The site on this DUF1877 family protein from Burkholderiales poses a problem of mixed chemistry. Nonpolar side chains from helices, a strand and loops lie beside charged groups and exposed backbone, so a binder must bury greasy surface without stranding polar atoms.

Target sequence: MLTDILVASTEDIPAILSGESANWPILKFKALDNMVLAGLWSALGGTTATEFEGEKHLRAHTQERWVFEFPEDFVRRLSAAQSEAIPGISAVWAKHDEMVHMGAEGPAIEPLVEALTKFAREATSQGKRLFLSMSL

Starting nanobody (VHH): QVQLVETGGGLVQPGGSLRLSCAASGFDVGRHTMGWARQVPGKGLEWVSRIFVFDFPVYQDSVKGRFTISRDNAKSTVYLQMNSLKPEDTAVYYCAKSVVIGGRVHWLWGQGTQVTVSS

This is the structural model for those sequences.
Amino acid sequence: MLTDILVASTEDIPAILSGESANWPILKFKALDNMVLAGLWSALGGTTATEFEGEKHLRAHTQERWVFEFPEDFVRRLSAAQSEAIPGISAVWAKHDEMVHMGAEGPAIEPLVEALTKFAREATSQGKRLFLSMSL
Amino acid sequence: QVQLVETGGGLVQPGGSLRLSCAASGFDVGRHTMGWARQVPGKGLEWVSRIFVFDFPVYQDSVKGRFTISRDNAKSTVYLQMNSLKPEDTAVYYCAKSVVIGGRVHWLWGQGTQVTVSS
Repeated sequence: MLTDILVASTEDIPAILSGESANWPILKFKALDNMVLAGLWSALGGTTATEFEGEKHLRAHTQERWVFEFPEDFVRRLSAAQSEAIPGISAVWAKHDEMVHMGAEGPAIEPLVEALTKFAREATSQGKRLFLSMSL
Repeated sequence: QVQLVETGGGLVQPGGSLRLSCAASGFDVGRHTMGWARQVPGKGLEWVSRIFVFDFPVYQDSVKGRFTISRDNAKSTVYLQMNSLKPEDTAVYYCAKSVVIGGRVHWLWGQGTQVTVSS
């Protein structure tokens, strides 16, 4: 499962769904899906981690691609996270069930958390949103 | 029992391409940060690229757009595709695996493979 995180606007959803990628900042991953990201939401102090799980934030899909929108509070908490907080966030996320199955340890995922905080700041600075595009 | 064996180095002209392979054994390459570092003789070791969990790659600025790190978990192999090679890319390239000890990230290294870019 390819999993891309994009800085975009809601008007861009049809183009994202078509697989077009030329116009947006993108971080490309594999298997970093909404269930795994719900663990990061929880690690940021989100009390509604289950709300990112399932289809609550699914905005559009085809047979081959699903587009989720990050909750605004998720983006805000990522944007606000300081360098000093990254080790603690990483340690909590690493203990989430989905991350435990990956075998990842907190120190090893700190660069990933740092990249996501910077990407969320980019979205905020542009007045845009974050989307998760999942494809087969 | 953990082993990293690099292959694919050699002599190539500027503008050419090489693909480095790192055959890994004794662990699951998909569960660890893997990477490539290089050493120019007389200089220190520098990171070229790392691939983190979820196949998230990071590159030093001088190689972005020219080099691609990837891995094939079924073959237990990590790759570095190097395109548009320049003389300054001449170095011994080492494969690396992350190890967490005492809450800190340390690295295990392979034996290295020589890449020489010369006209």

All structures here are computed rather than measured, as is every verdict on binding. Numbering runs sequentially along each chain, without an antibody scheme. Each round compares a variant with the parent, the best design so far.

Initially, the binder's CDR2 sets F52, F54 and F56 against largely nonpolar target surface, with further contacts from CDR1 and CDR3.

## Round 1: positions 52 and 100

How would F to Q at position 52 and V to W at position 100 change the interaction? They are predicted to weaken it greatly. The parent's F52 rests on target P111 and its V100 on target E105. The variant cannot be placed reliably, so lost ring packing and crowding by tryptophan are only possible causes.

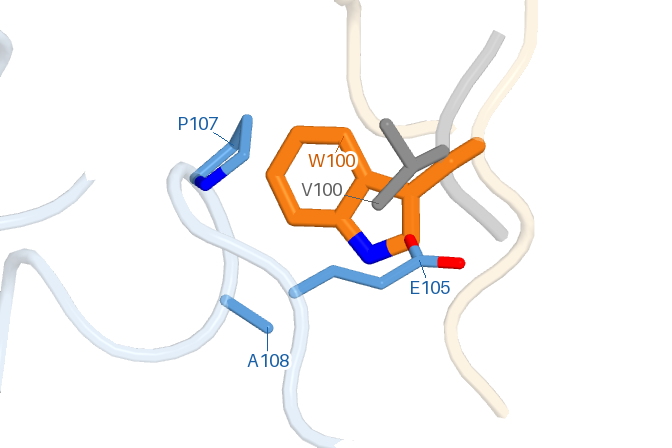
V to W at position 100 near target E105, P107 and A108, with the old side chain gray, the new orange and target residues blue. Only one of the repeated predictions is pictured each time, with dashes for its possible hydrogen bonds; the text follows the consensus of the predictions, so the two can differ.

## Round 2: positions 31 and 56

Do R to Y at position 31 and F to E at position 56 make a weaker binder? Yes, far weaker in the prediction. The parent's R31 hydrogen-bonds to the backbone of target H101, and its F56 lies against target F29, L112 and A115. No dependable pose emerges, but glutamate would plausibly suit that nonpolar patch poorly.

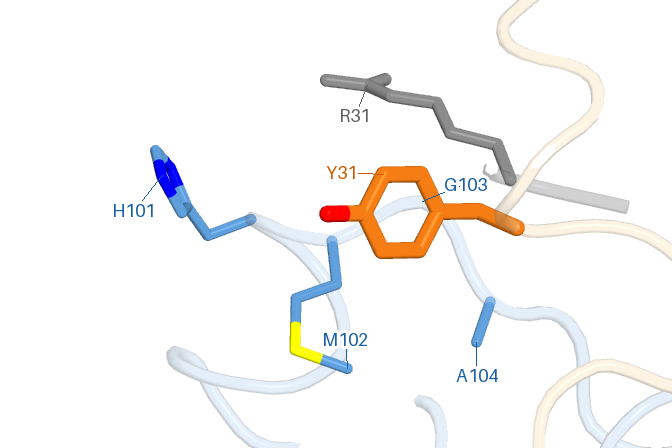
R to Y at position 31, beside target H101 and M102.

## Round 3: positions 53 and 54

What is the predicted effect of V to L at position 53 and F to Y at position 54? Positive. Binder V53 only grazes the target, whereas the longer L53 settles against target M102 and A104. Binder Y54 keeps most of phenylalanine's contacts but loses target M102 and L112. Leucine's reach may explain the gain, though neither substitution is tested alone. Both carry forward.

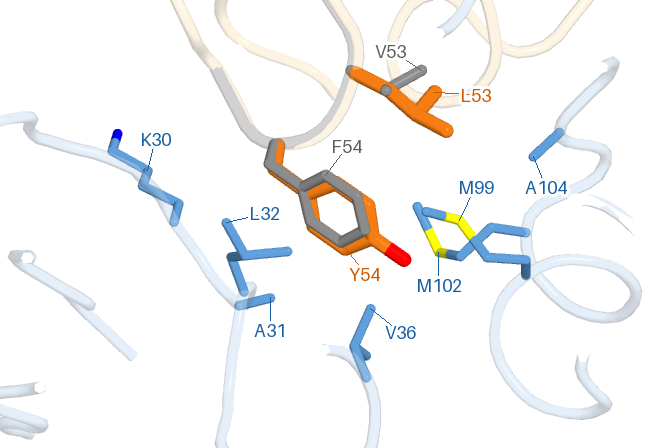
V to L at position 53 and F to Y at position 54, with target K30, M99, M102 and A104.

## Round 4: positions 52 and 54

With F to Y at position 52 and Y to F at position 54, should we expect improvement? Yes, stronger binding is expected. Binder Y52 keeps the contact with target P111, while the restored F54 regains target M102 and L112. That nonpolar pocket may prefer a ring without a hydroxyl, although Y52 could also contribute. The parent now carries Y52, L53 and F54.

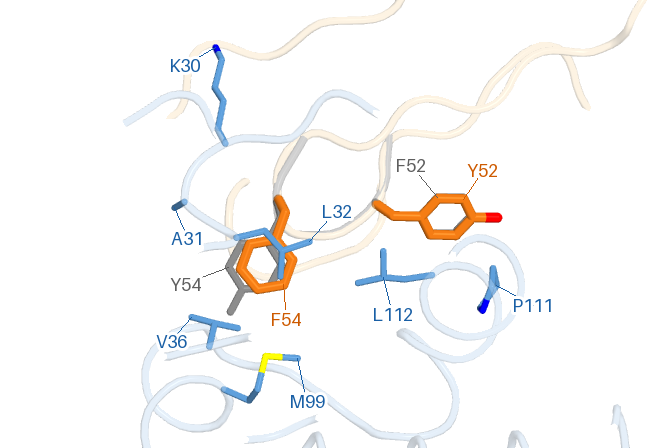
F to Y at position 52 and Y to F at position 54, with target L32, M99, P111 and L112.

## Round 5: positions 52 and 53

Is Y to H at position 52 with L to I at position 53 affinity-enhancing, affinity-reducing or affinity-neutral? Affinity-reducing, as modelled. Binder H52 still meets target P111, and I53 still meets target M102 and A104, so the contacts do not explain the decline.

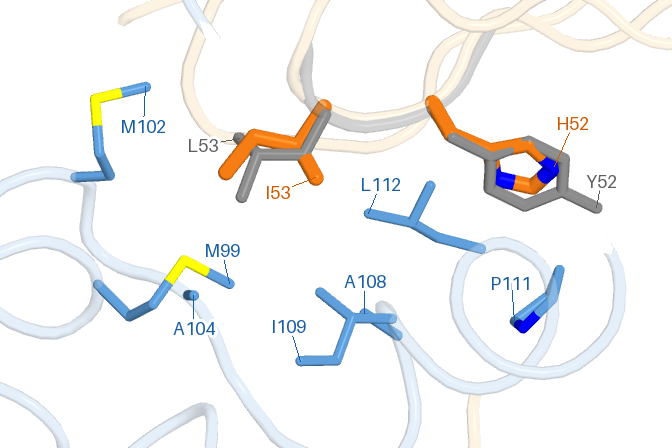
Y to H at position 52 and L to I at position 53, near target M102, A104 and P111.

## Round 6: positions 55 and 56

After D to I at position 55 and F to I at position 56, does the nanobody bind more or less avidly? Much less avidly, the prediction suggests. The parent's D55 forms a salt bridge with target K30, and its F56 touches target F29 and A115. Isoleucine offers neither charge nor ring, which may be why no convincing complex results.

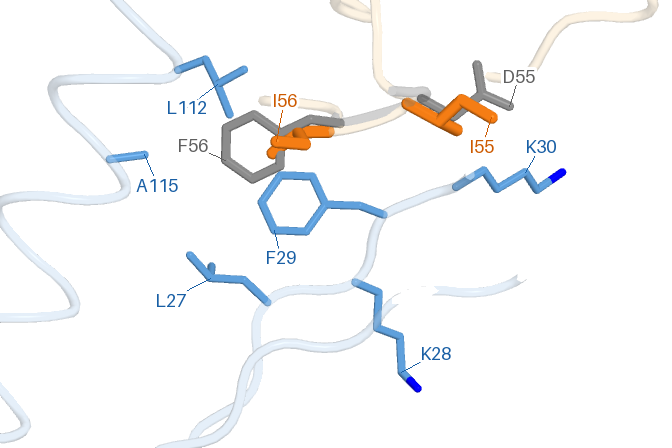
D to I at position 55 and F to I at position 56, overlaid on the parent's pose near target F29, K30 and A115.

## Round 7: positions 56 and 105

How would F to W at position 56 and V to L at position 105 alter binding? They are predicted to leave it about the same. The larger W56 adds target P111 and L112, while binder residue 105 shifts from target P107 to A108, and binder L53 loses target M102. Gains and losses may cancel, and the parent stays.

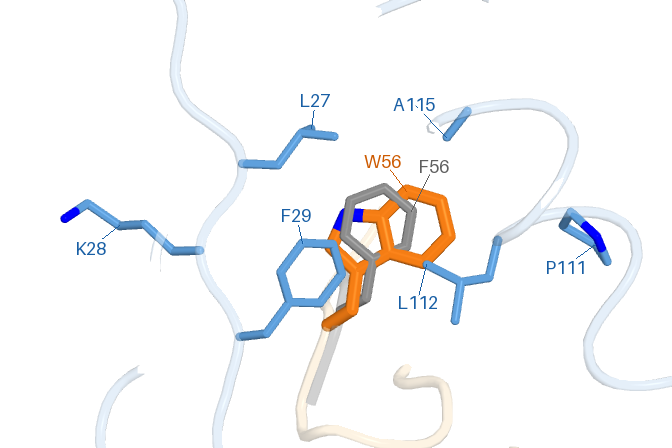
F to W at position 56, among target F29, P111, L112 and A115.

## Round 8: positions 54 and 100

Do F to L at position 54 and V to I at position 100 weaken the binder? Yes, predicted binding falls sharply. Binder L54 keeps the backbone hydrogen bond to target K30 but no longer packs against K30, V36 or M99. Binder I100 touches target E105 and P107 just as valine does, so an underfilled pocket around position 54 seems the likelier cause.

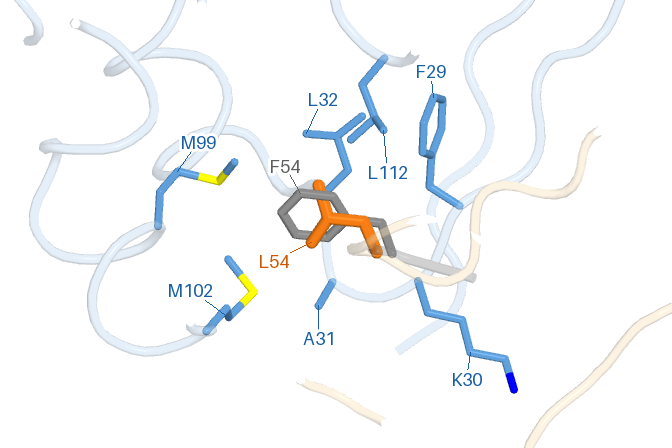
F to L at position 54, with target F29, L32, M99 and L112.

## Round 9: positions 52 and 54

What is the effect of Y to R at position 52 and F to I at position 54? Strongly negative, as computed. The variant gives up both the ring on target P111 and the ring between target F29, V36 and M99. Its placement is uncertain, but a flexible cation and a short branched chain probably reproduce that packing poorly.

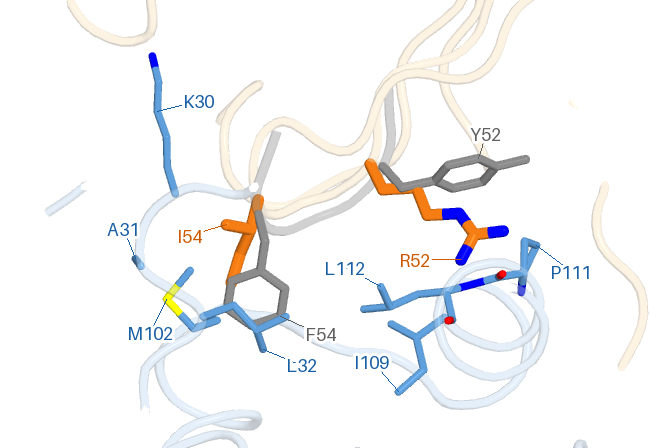
Y to R at position 52 and F to I at position 54, overlaid on the parent's pose near target L32, M102 and P111.

## Round 10: positions 52 and 57

If we introduce Y to D at position 52 and P to A at position 57, should the binder improve? No, expect a steep decline. Binder D52 loses target P111 and only brushes L112, while binder F54 loses its packing against target K30. Neither residue at position 57 makes steady contact, though proline might help by stiffening the loop.

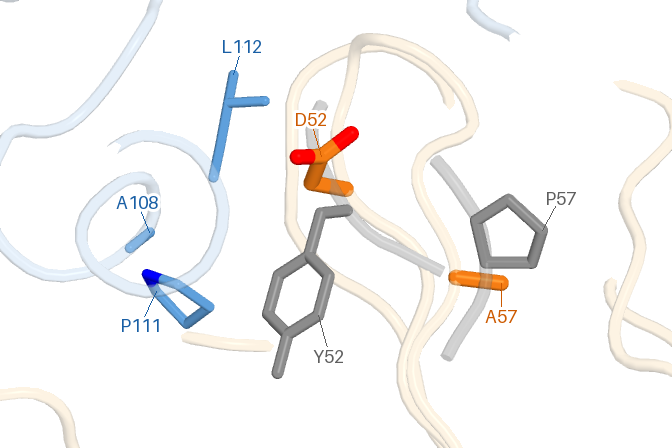
Y to D at position 52 and P to A at position 57, with target A108, P111 and L112.

## Round 11: positions 56 and 105

How should we categorise F to Y at position 56 with V to M at position 105? As affinity-reducing, by prediction. Binder Y56 and Y52 both pick up target L112, and binder M105 adds target A108 to P107. These extra contacts leave the decline unexplained, though a hydroxyl against nonpolar surface could carry a cost.

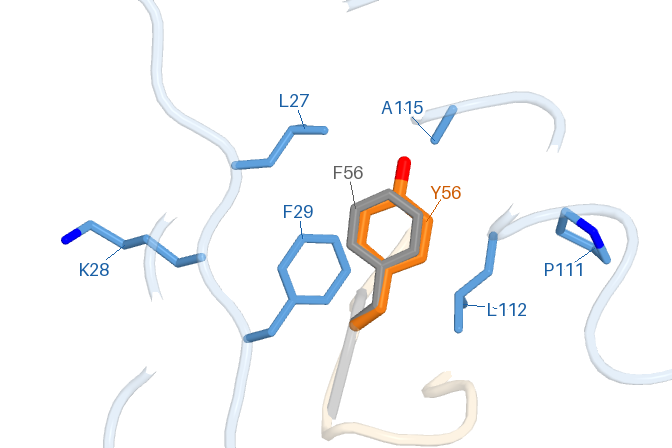
F to Y at position 56, beside target F29, L112 and A115.

## Round 12: positions 54 and 105

After F to R at position 54 and V to I at position 105, is binding more or less avid? Far less, as modelled. No trustworthy pose shows whether binder I105 keeps valine's contact with target P107. Putting a charge where binder F54 meets target L32, V36 and L112 looks the more disruptive substitution.

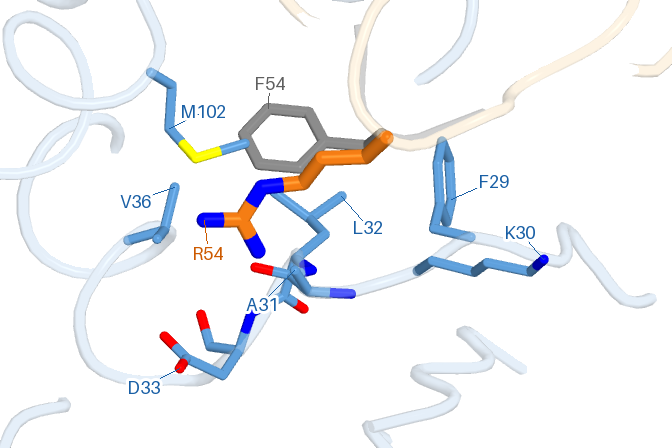
F to R at position 54, overlaid on the parent's pose near target F29, L32, D33 and V36.

## Round 13: positions 100 and 103

How would V to Y at position 100 and G to W at position 103 change the interaction? They are expected to weaken it severely. The parent's V100 lies against target E105 and P107, and its G103 just skims P107. Two large rings may crowd this spot or reshape CDR3, but the variant's geometry is too uncertain to tell.

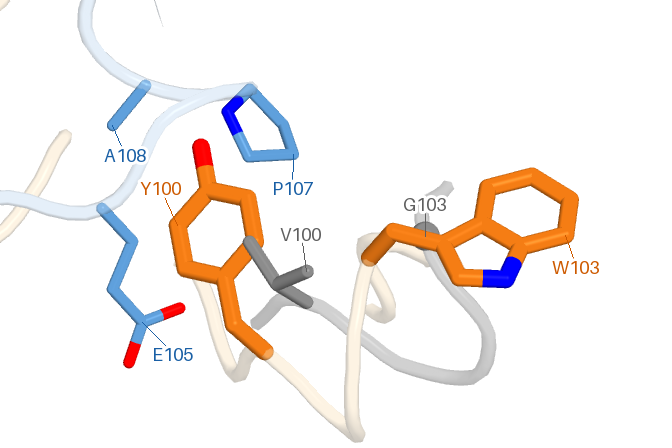
V to Y at position 100 and G to W at position 103, near target E105, P107 and A108.

## Round 14: positions 54 and 103

Do F to T at position 54 and G to I at position 103 give a weaker binder? Yes, a much weaker one is predicted, with no clear binding arrangement. Small, polar threonine probably cannot span the pocket from target F29 to M99, and isoleucine may restrict the binder's loop near target P107.

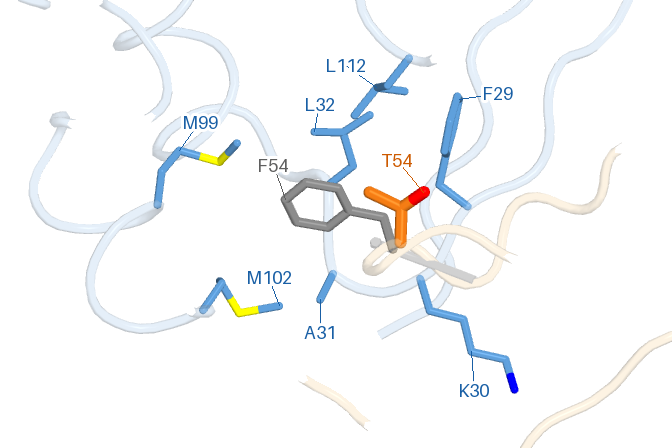
F to T at position 54, overlaid on the parent's pose among target F29, L32, M99 and L112.

## Round 15: positions 31 and 53

What effect do R to S at position 31 and L to Q at position 53 have on binding? A strongly negative one, as computed. Binder S31 hydrogen-bonds to the backbone of target M102 instead of H101 and loses arginine's packing against M102 and G103. Binder Q53 leaves target M102 and A104 for I109. Together they may leave the surface around target M102 poorly covered.

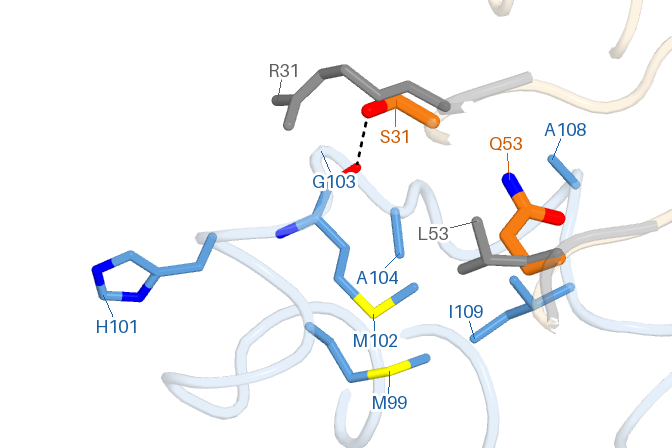
R to S at position 31 and L to Q at position 53, with target H101, M102, A104 and I109.

## What this target wants

The best design overall comes from round 4. It differs from the start by F to Y at position 52 and V to L at position 53, and is predicted to bind far better, with a confidently modelled interface.

Final sequence: QVQLVETGGGLVQPGGSLRLSCAASGFDVGRHTMGWARQVPGKGLEWVSRIYLFDFPVYQDSVKGRFTISRDNAKSTVYLQMNSLKPEDTAVYYCAKSVVIGGRVHWLWGQGTQVTVSS

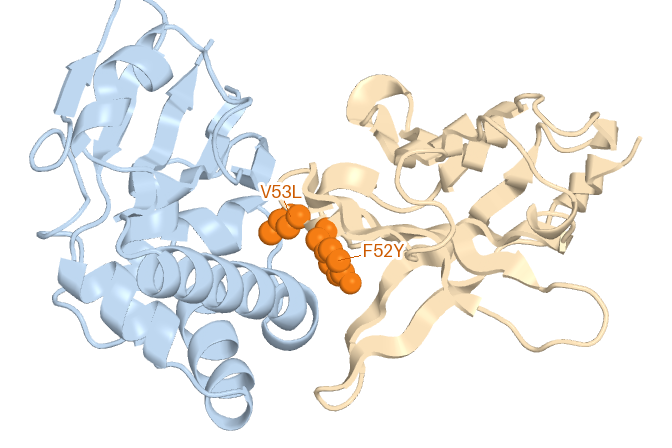
The final complex, with the target pale blue, the binder pale orange and side chains that differ from the start as orange spheres.

The predictions favor an interface centred on CDR2. Binder F54 fills the pocket lined by target F29, L32, V36, M99, M102 and L112, and its backbone hydrogen-bonds to target K30. Around it, they favor tyrosine at 52 on target P111, leucine at 53 against target M102 and A104, aspartate at 55 paired with target K30, and phenylalanine or perhaps tryptophan at 56. At the edges, the preferred binder keeps R31 reaching the backbone of target H101, and compact V100, G103 and V105 near target P107.

Because the substitutions come in pairs, each preference is an inference. Still, the predictions argue against replacing the CDR2 rings with charged or smaller residues, putting a polar side chain at 53, or adding bulky rings at 100 and 103. They also show that touching more of the target does not by itself improve a design.